# Substitutions at the interface of a minibinder with a DUF4258 protein

## The starting interface

The target is a DUF4258 domain-containing protein from *Microvirgula aerodenitrificans*, and the binder is a 90-residue minibinder.

Target sequence: MITAELRDWLRVAAAENRILITLHAQQRMLERNISRIMIKKCLLLGTLIEGPSFDSAHNSDICKLGYYMAGCNYQVVAARSRDDPYAIVVTVINKETGHV

Starting design: NYSKKEKILAKEYRAEMEKKRAAFLSKNYPEIYRALVKEGNKAKVLKLVAKAAGGSKKARKLLMQIKEALEDPDATPDDIIELIVQLLNQ

This is the structural model for those sequences.
Amino acid sequence: MITAELRDWLRVAAAENRILITLHAQQRMLERNISRIMIKKCLLLGTLIEGPSFDSAHNSDICKLGYYMAGCNYQVVAARSRDDPYAIVVTVINKETGHV
Amino acid sequence: NYSKKEKILAKEYRAEMEKKRAAFLSKNYPEIYRALVKEGNKAKVLKLVAKAAGGSKKARKLLMQIKEALEDPDATPDDIIELIVQLLNQ
């Protein structure tokens, strides 16, 4: 799937509140202080950081989006699975940690 | 594609966490919970949360997100409770 198609699809899915956050991603949200509203904002307004790439295990196209909100620089790994109307949030990453 | 089991577990975990956050807020900050859930009083919610949160720089940033969420027609009470608990539980 080409980059613009996946990006637009994720934006539309988010605008329609068709967002499914995996158990793994929900655990990362708790650990990294990232809320569902932050995820939705990133899906709507975020910048493509990486991808798309194909995940054969889930038959899905995956990308990484970045956004800044609530004093937090973070990323959302999101996927489109072929027969699933939901944007799948695979994990979240807090870029506020660490080093220069 | 993601399995039916994986999706059910994700939805069940989300429902459980929403329940826990709502319980935390209703038990520990009942006036905030009532203002948000029963009264729908956005200005009162923001005032009470600001008073409870103290004045840290991190708290001010989250307060702005809570204010924006209160004005967002697509934000649910559970979305707003998540932000409030994130702020008050730091």

All structures and changes in binding described here are computed, not measured.

The binder's N-terminal loop lies against target H58 and I88, and helix 1 runs across target L20, T22, L23 and Q26. Helix 4 meets target M69, A70 and K41, while helix 5 covers target N33 and S35 through I37. Binder K7, E68, D74 and D79 form salt bridges with target D84, K41, K40 and R36, respectively. Each variant is made from the best design so far and compared with it.

## Helix 1 and the C-terminal helices

Following K7H/E82K, the complex with the target is predicted to be less stable. In helix 1, H7 keeps the packing on target L20 and adds Y86, but trades the salt bridge with D84 for a hydrogen bond. In helix 5, K82 loses the glutamate's packing on target S35 and its hydrogen bond to the R36 backbone, which lysine cannot accept. Either change could be responsible, and neither is kept.

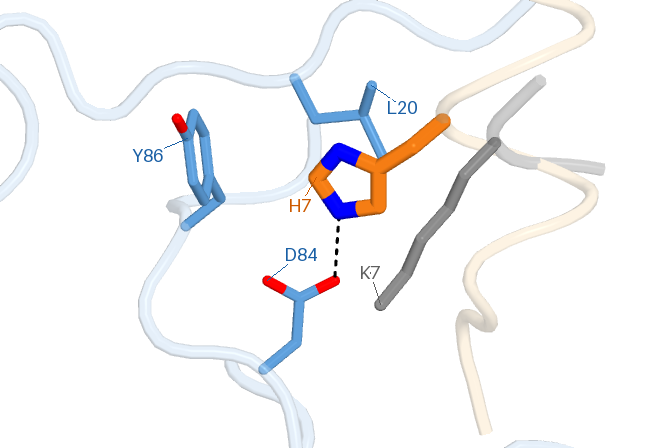
K7H beside target L20, D84 and Y86, with the old side chain in gray, the new one in orange and target residues in blue. Dashes in these pictures mark polar contacts in a single prediction; only those that persist from model to model count as bonds in the text.

For predicted binding, K61W is neutral. The helix 4 lysine only grazes the target, whereas tryptophan packs on target N33 and C72 and hydrogen bonds to the A70 backbone. Losses elsewhere, including the salt bridge from binder D74 to target K40, may offset these gains. K61 stays.

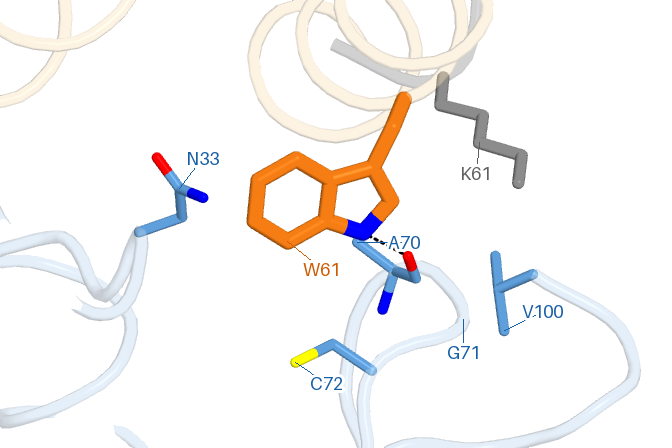
K61W near target N33, A70, G71 and C72, with the old binder laid onto the new pose.

For D74K/E82P, computed binding is much lower. In the loop before helix 5, K74 replaces a salt bridge to target K40 with a pairing of like charges. P82 gives up the contacts with target S35 and R36, and proline tends to disrupt helices. Both are plausible causes, and the variant is dropped.

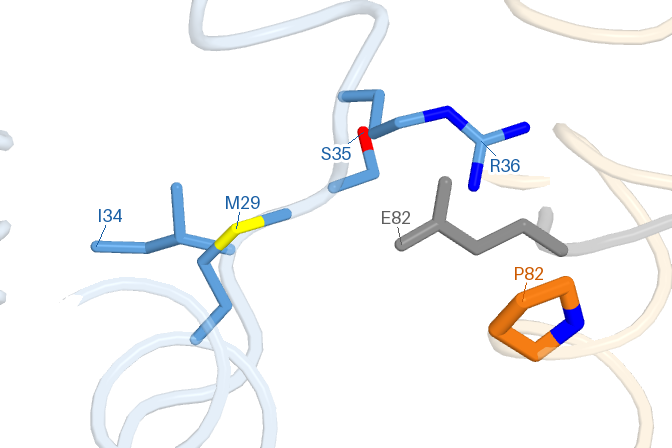
E82P with target M29, I34, S35 and R36.

D74Y on the binder raises predicted binding by a large margin. The salt bridge to target K40 disappears, but Y74 packs on target A15 and L44 and hydrogen bonds to K40 through its backbone. Covering this nonpolar patch with an aromatic ring appears to be worth more than the charge pair. This variant becomes the best design so far.

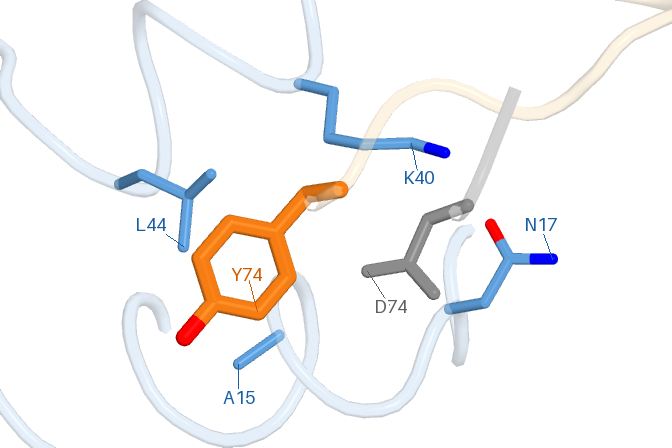
D74Y with target A15, N17, K40 and L44.

Following A75I/Q86M, the modelled complex is far less stable. Loop residue I75 packs on target I37 just as alanine does, and M86 in helix 5 loses the glutamine's faint contact with target N33. Binder E68 also loses its salt bridge to target K41. The branched isoleucine may crowd the loop, but the contacts do not clearly explain so large a drop. Neither substitution is kept.

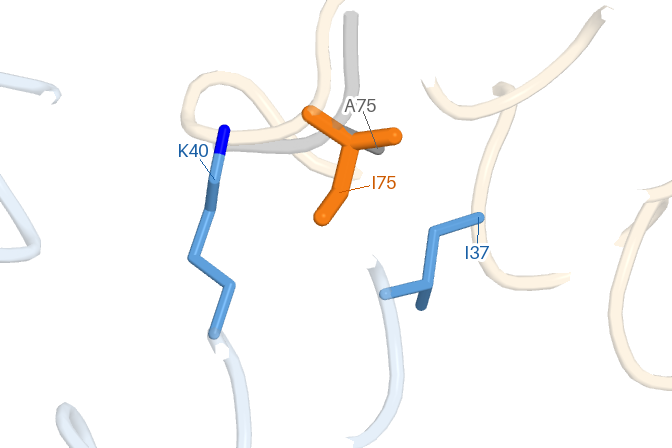
A75I beside target I37 and K40.

For binding to the target, K7M/M64V is predicted to be detrimental. M7 packs on target L20, D84 and I88 but cannot form a salt bridge, and V64 in helix 4 loses a marginal contact with target A70. Binder A10 also loses its contacts with target T22 and Q26. Lost charge, a shifted helix 1 or valine's poor fit to helices could each contribute. The pair is discarded.

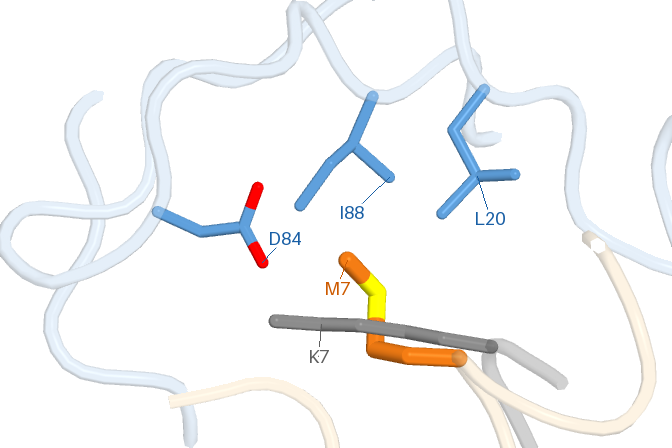
K7M with target L20, D84 and I88.

For K58R, predicted binding is steady. Neither side chain at this helix 4 position makes a lasting contact with the target, so exchanging one positive residue for another would be expected to matter little. K58 stays.

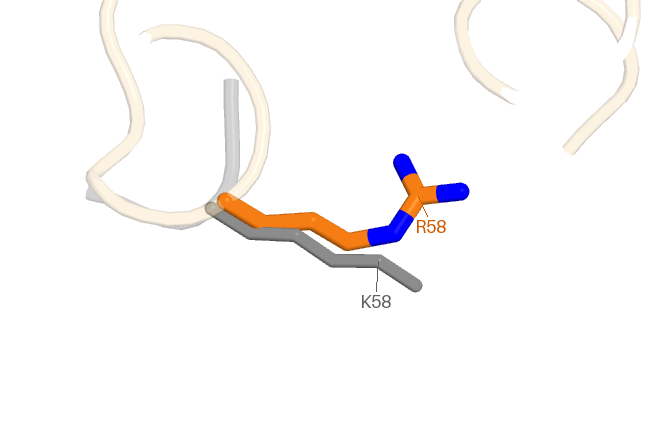
K58R, with no target residue close enough to be drawn.

## Helix 1 and the N-terminal loop

K7R/R14W on the binder moves predicted binding up. R7 forms salt bridges with target D83 as well as D84, and its packing extends from L20 to D84 and I88. W14 removes a positive charge from beside target R36 and adds I21 and M29 to the packing on Q26 and R36. Binder Y2 also gains hydrogen bonds to target D55, H58 and S60. Both substitutions look chemically suitable, but their shares cannot be separated. They join Y74 in the best design so far.

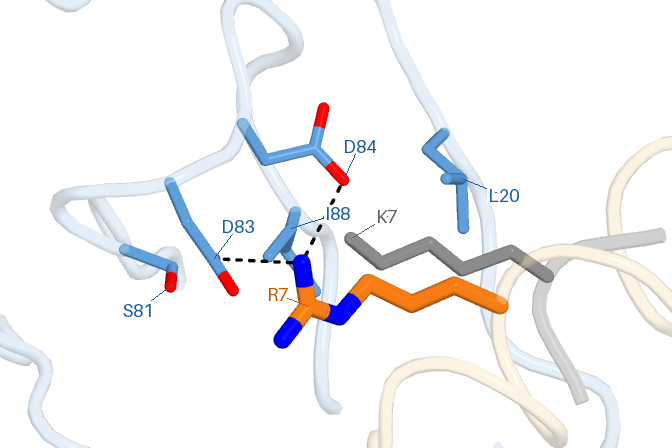
K7R with target L20, S81, D83, D84 and I88.

Following Y2W, the complex is predicted to be about as stable. Tryptophan keeps this loop position's packing on target H58, A79, I88 and V90 and adds T22, but loses the hydrogen bonds to D55, H58 and S60. Broader packing may compensate for the polar contacts. Y2 stays.

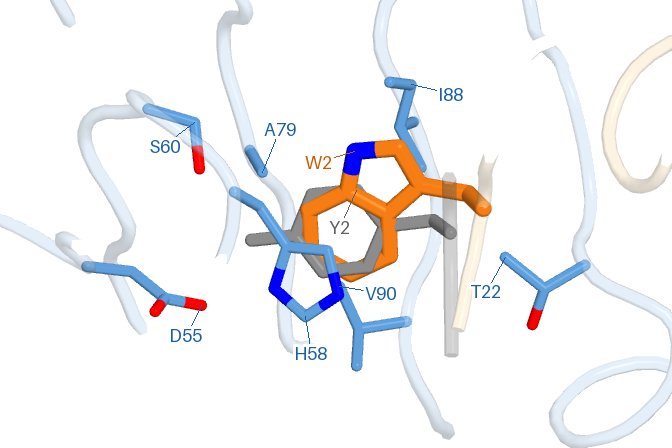
Y2W among target T22, D55, H58, S60, A79, I88 and V90.

For computed binding, K11R is neutral. The helix 1 lysine packs on target L20 and Y86, and arginine exchanges that packing for a salt bridge with D84. Binder R7 already pairs with that aspartate, which may limit the value of another partner. The substitution is not kept.

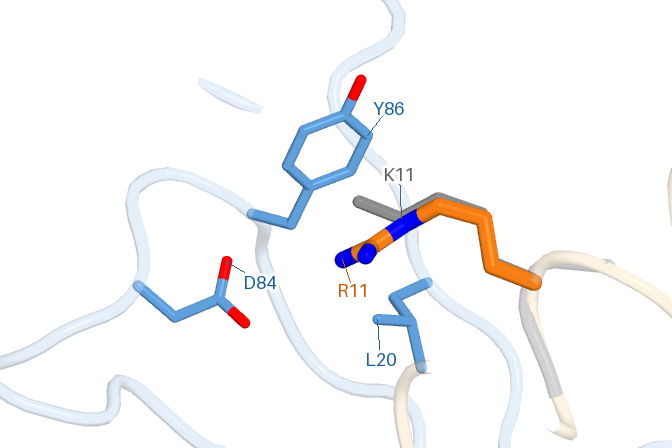
K11R near target L20, D84 and Y86.

For Y2R/Q65L, modelled binding holds steady. R2 still packs on target H58, I88 and V90 and forms a salt bridge with D55, while losing A79 and S60. In helix 4, L65 extends the glutamine's contact with target A70 to M38 and M69, though binder E68 loses its packing on M69. The gains and losses seem to balance, and the pair is set aside.

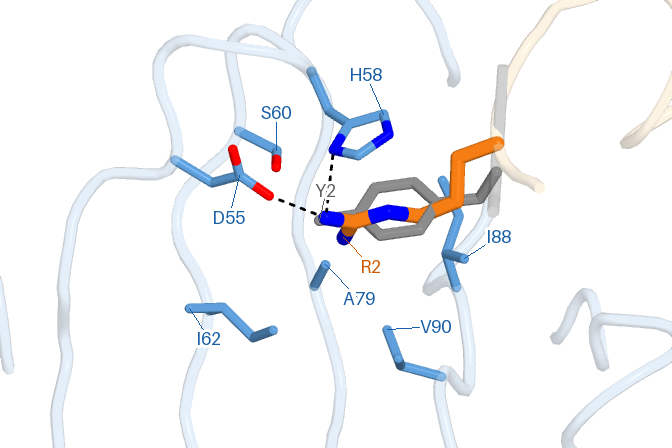
Y2R with target D55, H58, S60, I88 and V90.

## Helices 1, 4 and 5 and the adjoining loops

K61F on the binder leaves predicted binding flat. In the best design so far, K61 forms a salt bridge with target E96, and phenylalanine replaces it with packing on A70 and C72. As with tryptophan, an aromatic ring finds contacts here without a net benefit. K61 again stays.

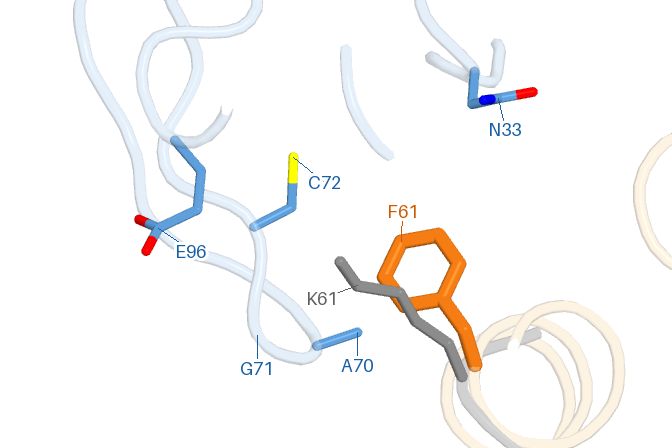
K61F near target N33, A70, C72 and E96.

Following R7Q/D79S, the complex is predicted to be far less stable. No reliable bound arrangement emerges, so the new contacts are unknown. The variant removes the charges that pair binder R7 with target D83 and D84, and binder D79 in helix 5 with target R36 and K40. Weakening separate parts of the interface at once may explain the result. It is dropped.

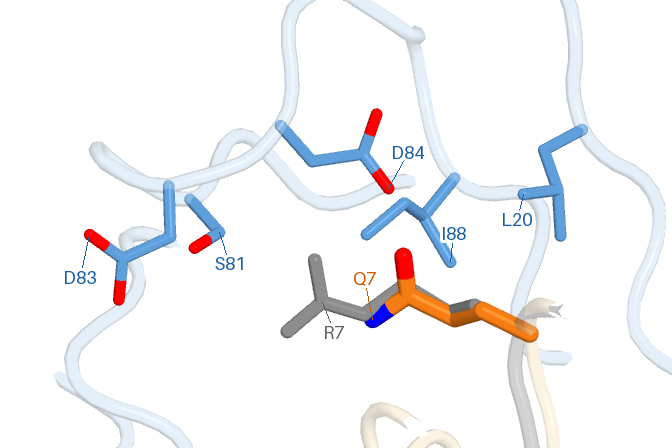
R7Q with target L20, S81, D83, D84 and I88.

For binding to the target, N1H/R7N is predicted to be neutral. H1, like the terminal asparagine, only brushes target H58. N7 keeps the packing on target L20 but loses I88 and the salt bridges to D83 and D84. Those bridges therefore seem dispensable here, which points toward D79S as a contributor to the R7Q/D79S result without proving it. Neither substitution is carried forward.

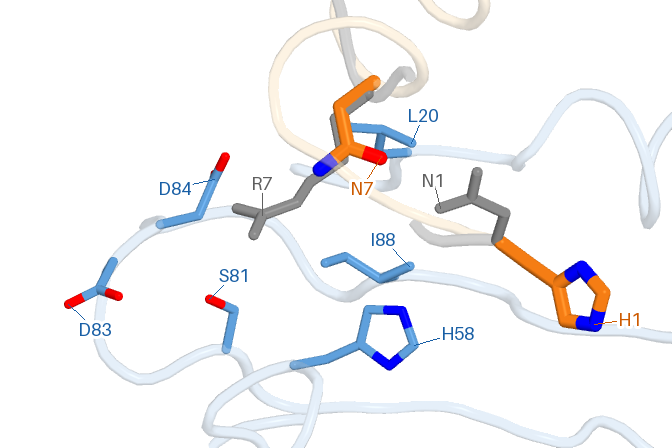
R7N and N1H with target L20, H58, D83, D84 and I88.

For K11L/Q86E, computed binding is essentially unchanged. L11 packs on target L20 and Y86 as lysine does, suggesting that the lysine's hydrocarbon stem supplies that contact. E86 loses the glutamine's hydrogen bond to target N33 with no evident net cost. The pair is not kept.

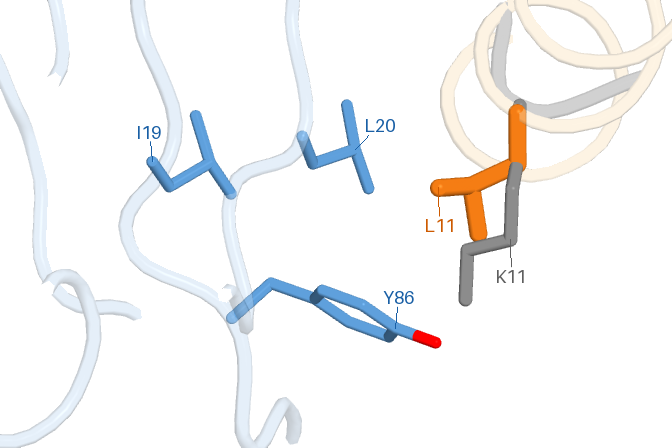
K11L beside target I19, L20 and Y86.

Q86H on the binder leaves expected binding level. Histidine preserves the hydrogen bond to target N33, so it appears to fill the same role in helix 5 as glutamine. Q86 stays.

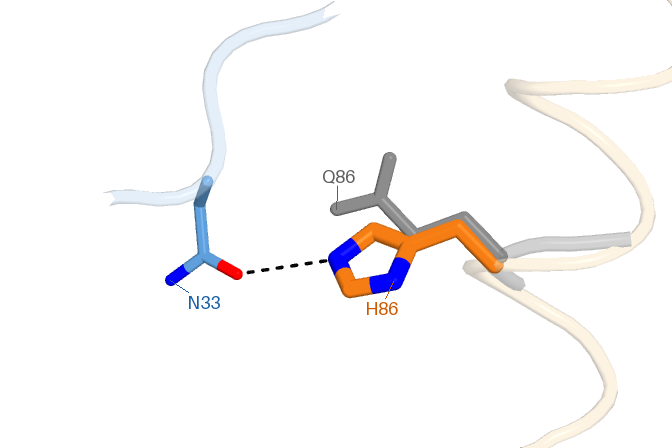
Q86H beside target N33.

Following D72L, the modelled complex is less stable. In the loop after helix 4, leucine packs on target K41 and I37 but cannot keep the aspartate's salt bridge to K41. Farther away, binder Y2 loses its hydrogen bonds while binder N1 gains others. The added nonpolar contact apparently does not make up for the lost charge pair, and D72 stays.

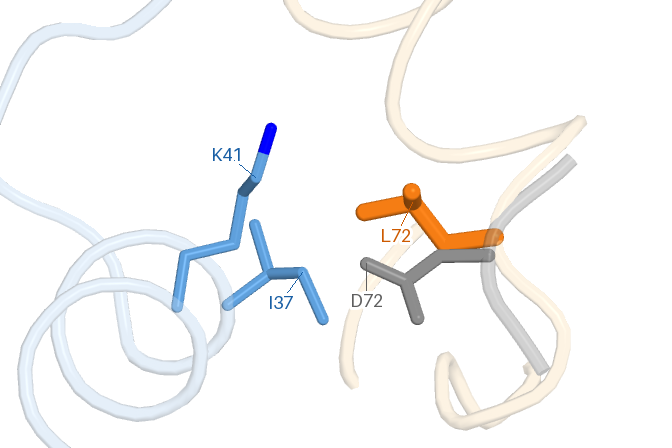
D72L with target I37 and K41.

For predicted binding, S3T/E68F is neutral. T3 in the N-terminal loop is as marginal a contact for target H58 as serine. In helix 4, F68 packs on target A70 where glutamate packs on M69, while binder Q65 loses A70 and binder A69 and L83 lose target I37. The ring seems only to redistribute packing, and the pair is not kept.

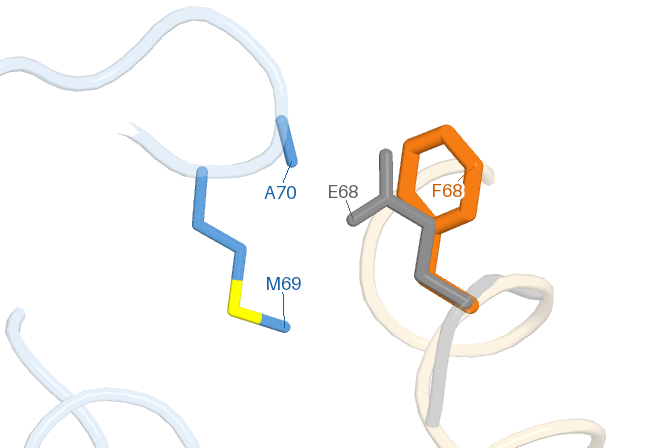
E68F with target M69 and A70.

## What the target wants from a binder

The best design overall carries K7R/R14W/D74Y. It is predicted to bind far better than the starting design, and its interface is modelled with confidence.

Final design: NYSKKERILAKEYWAEMEKKRAAFLSKNYPEIYRALVKEGNKAKVLKLVAKAAGGSKKARKLLMQIKEALEDPYATPDDIIELIVQLLNQ

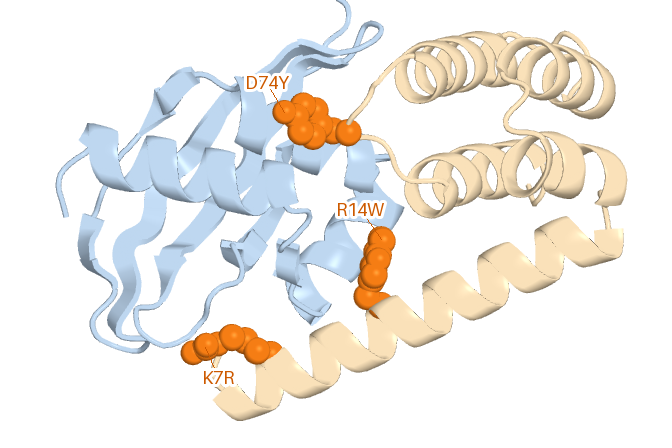
The whole final complex, with the target in pale blue, the binder in pale orange and side chains that differ from the start as orange spheres.

The predictions most clearly favor tyrosine at binder position 74, covering target A15 and L44. On helix 1 they favor W14, against target I21, Q26, M29 and R36, together with R7, beside target L20, D83 and D84. The benefit belongs to that pair, and the charge at position 7 does not appear essential. Position 2 accepts large side chains that can lie across target H58, I88 and V90.

Along the target's basic stretch, the predictions favor keeping acidic binder residues: D72 for K41, D79 for R36 and K40, and E82 for the R36 backbone. Only D72 is tested alone, so the case for the other two is less certain. Alanine at binder position 75, against target I37, is likewise the safer choice.

The predictions argue against leucine at binder position 72 and, on the evidence of paired substitutions, against lysine at 74, isoleucine at 75, serine at 79, and lysine or proline at 82. Changes at binder positions 11, 58, 61, 65 and 68, and polar replacements at 86, bring no predicted gain, even when they add contacts.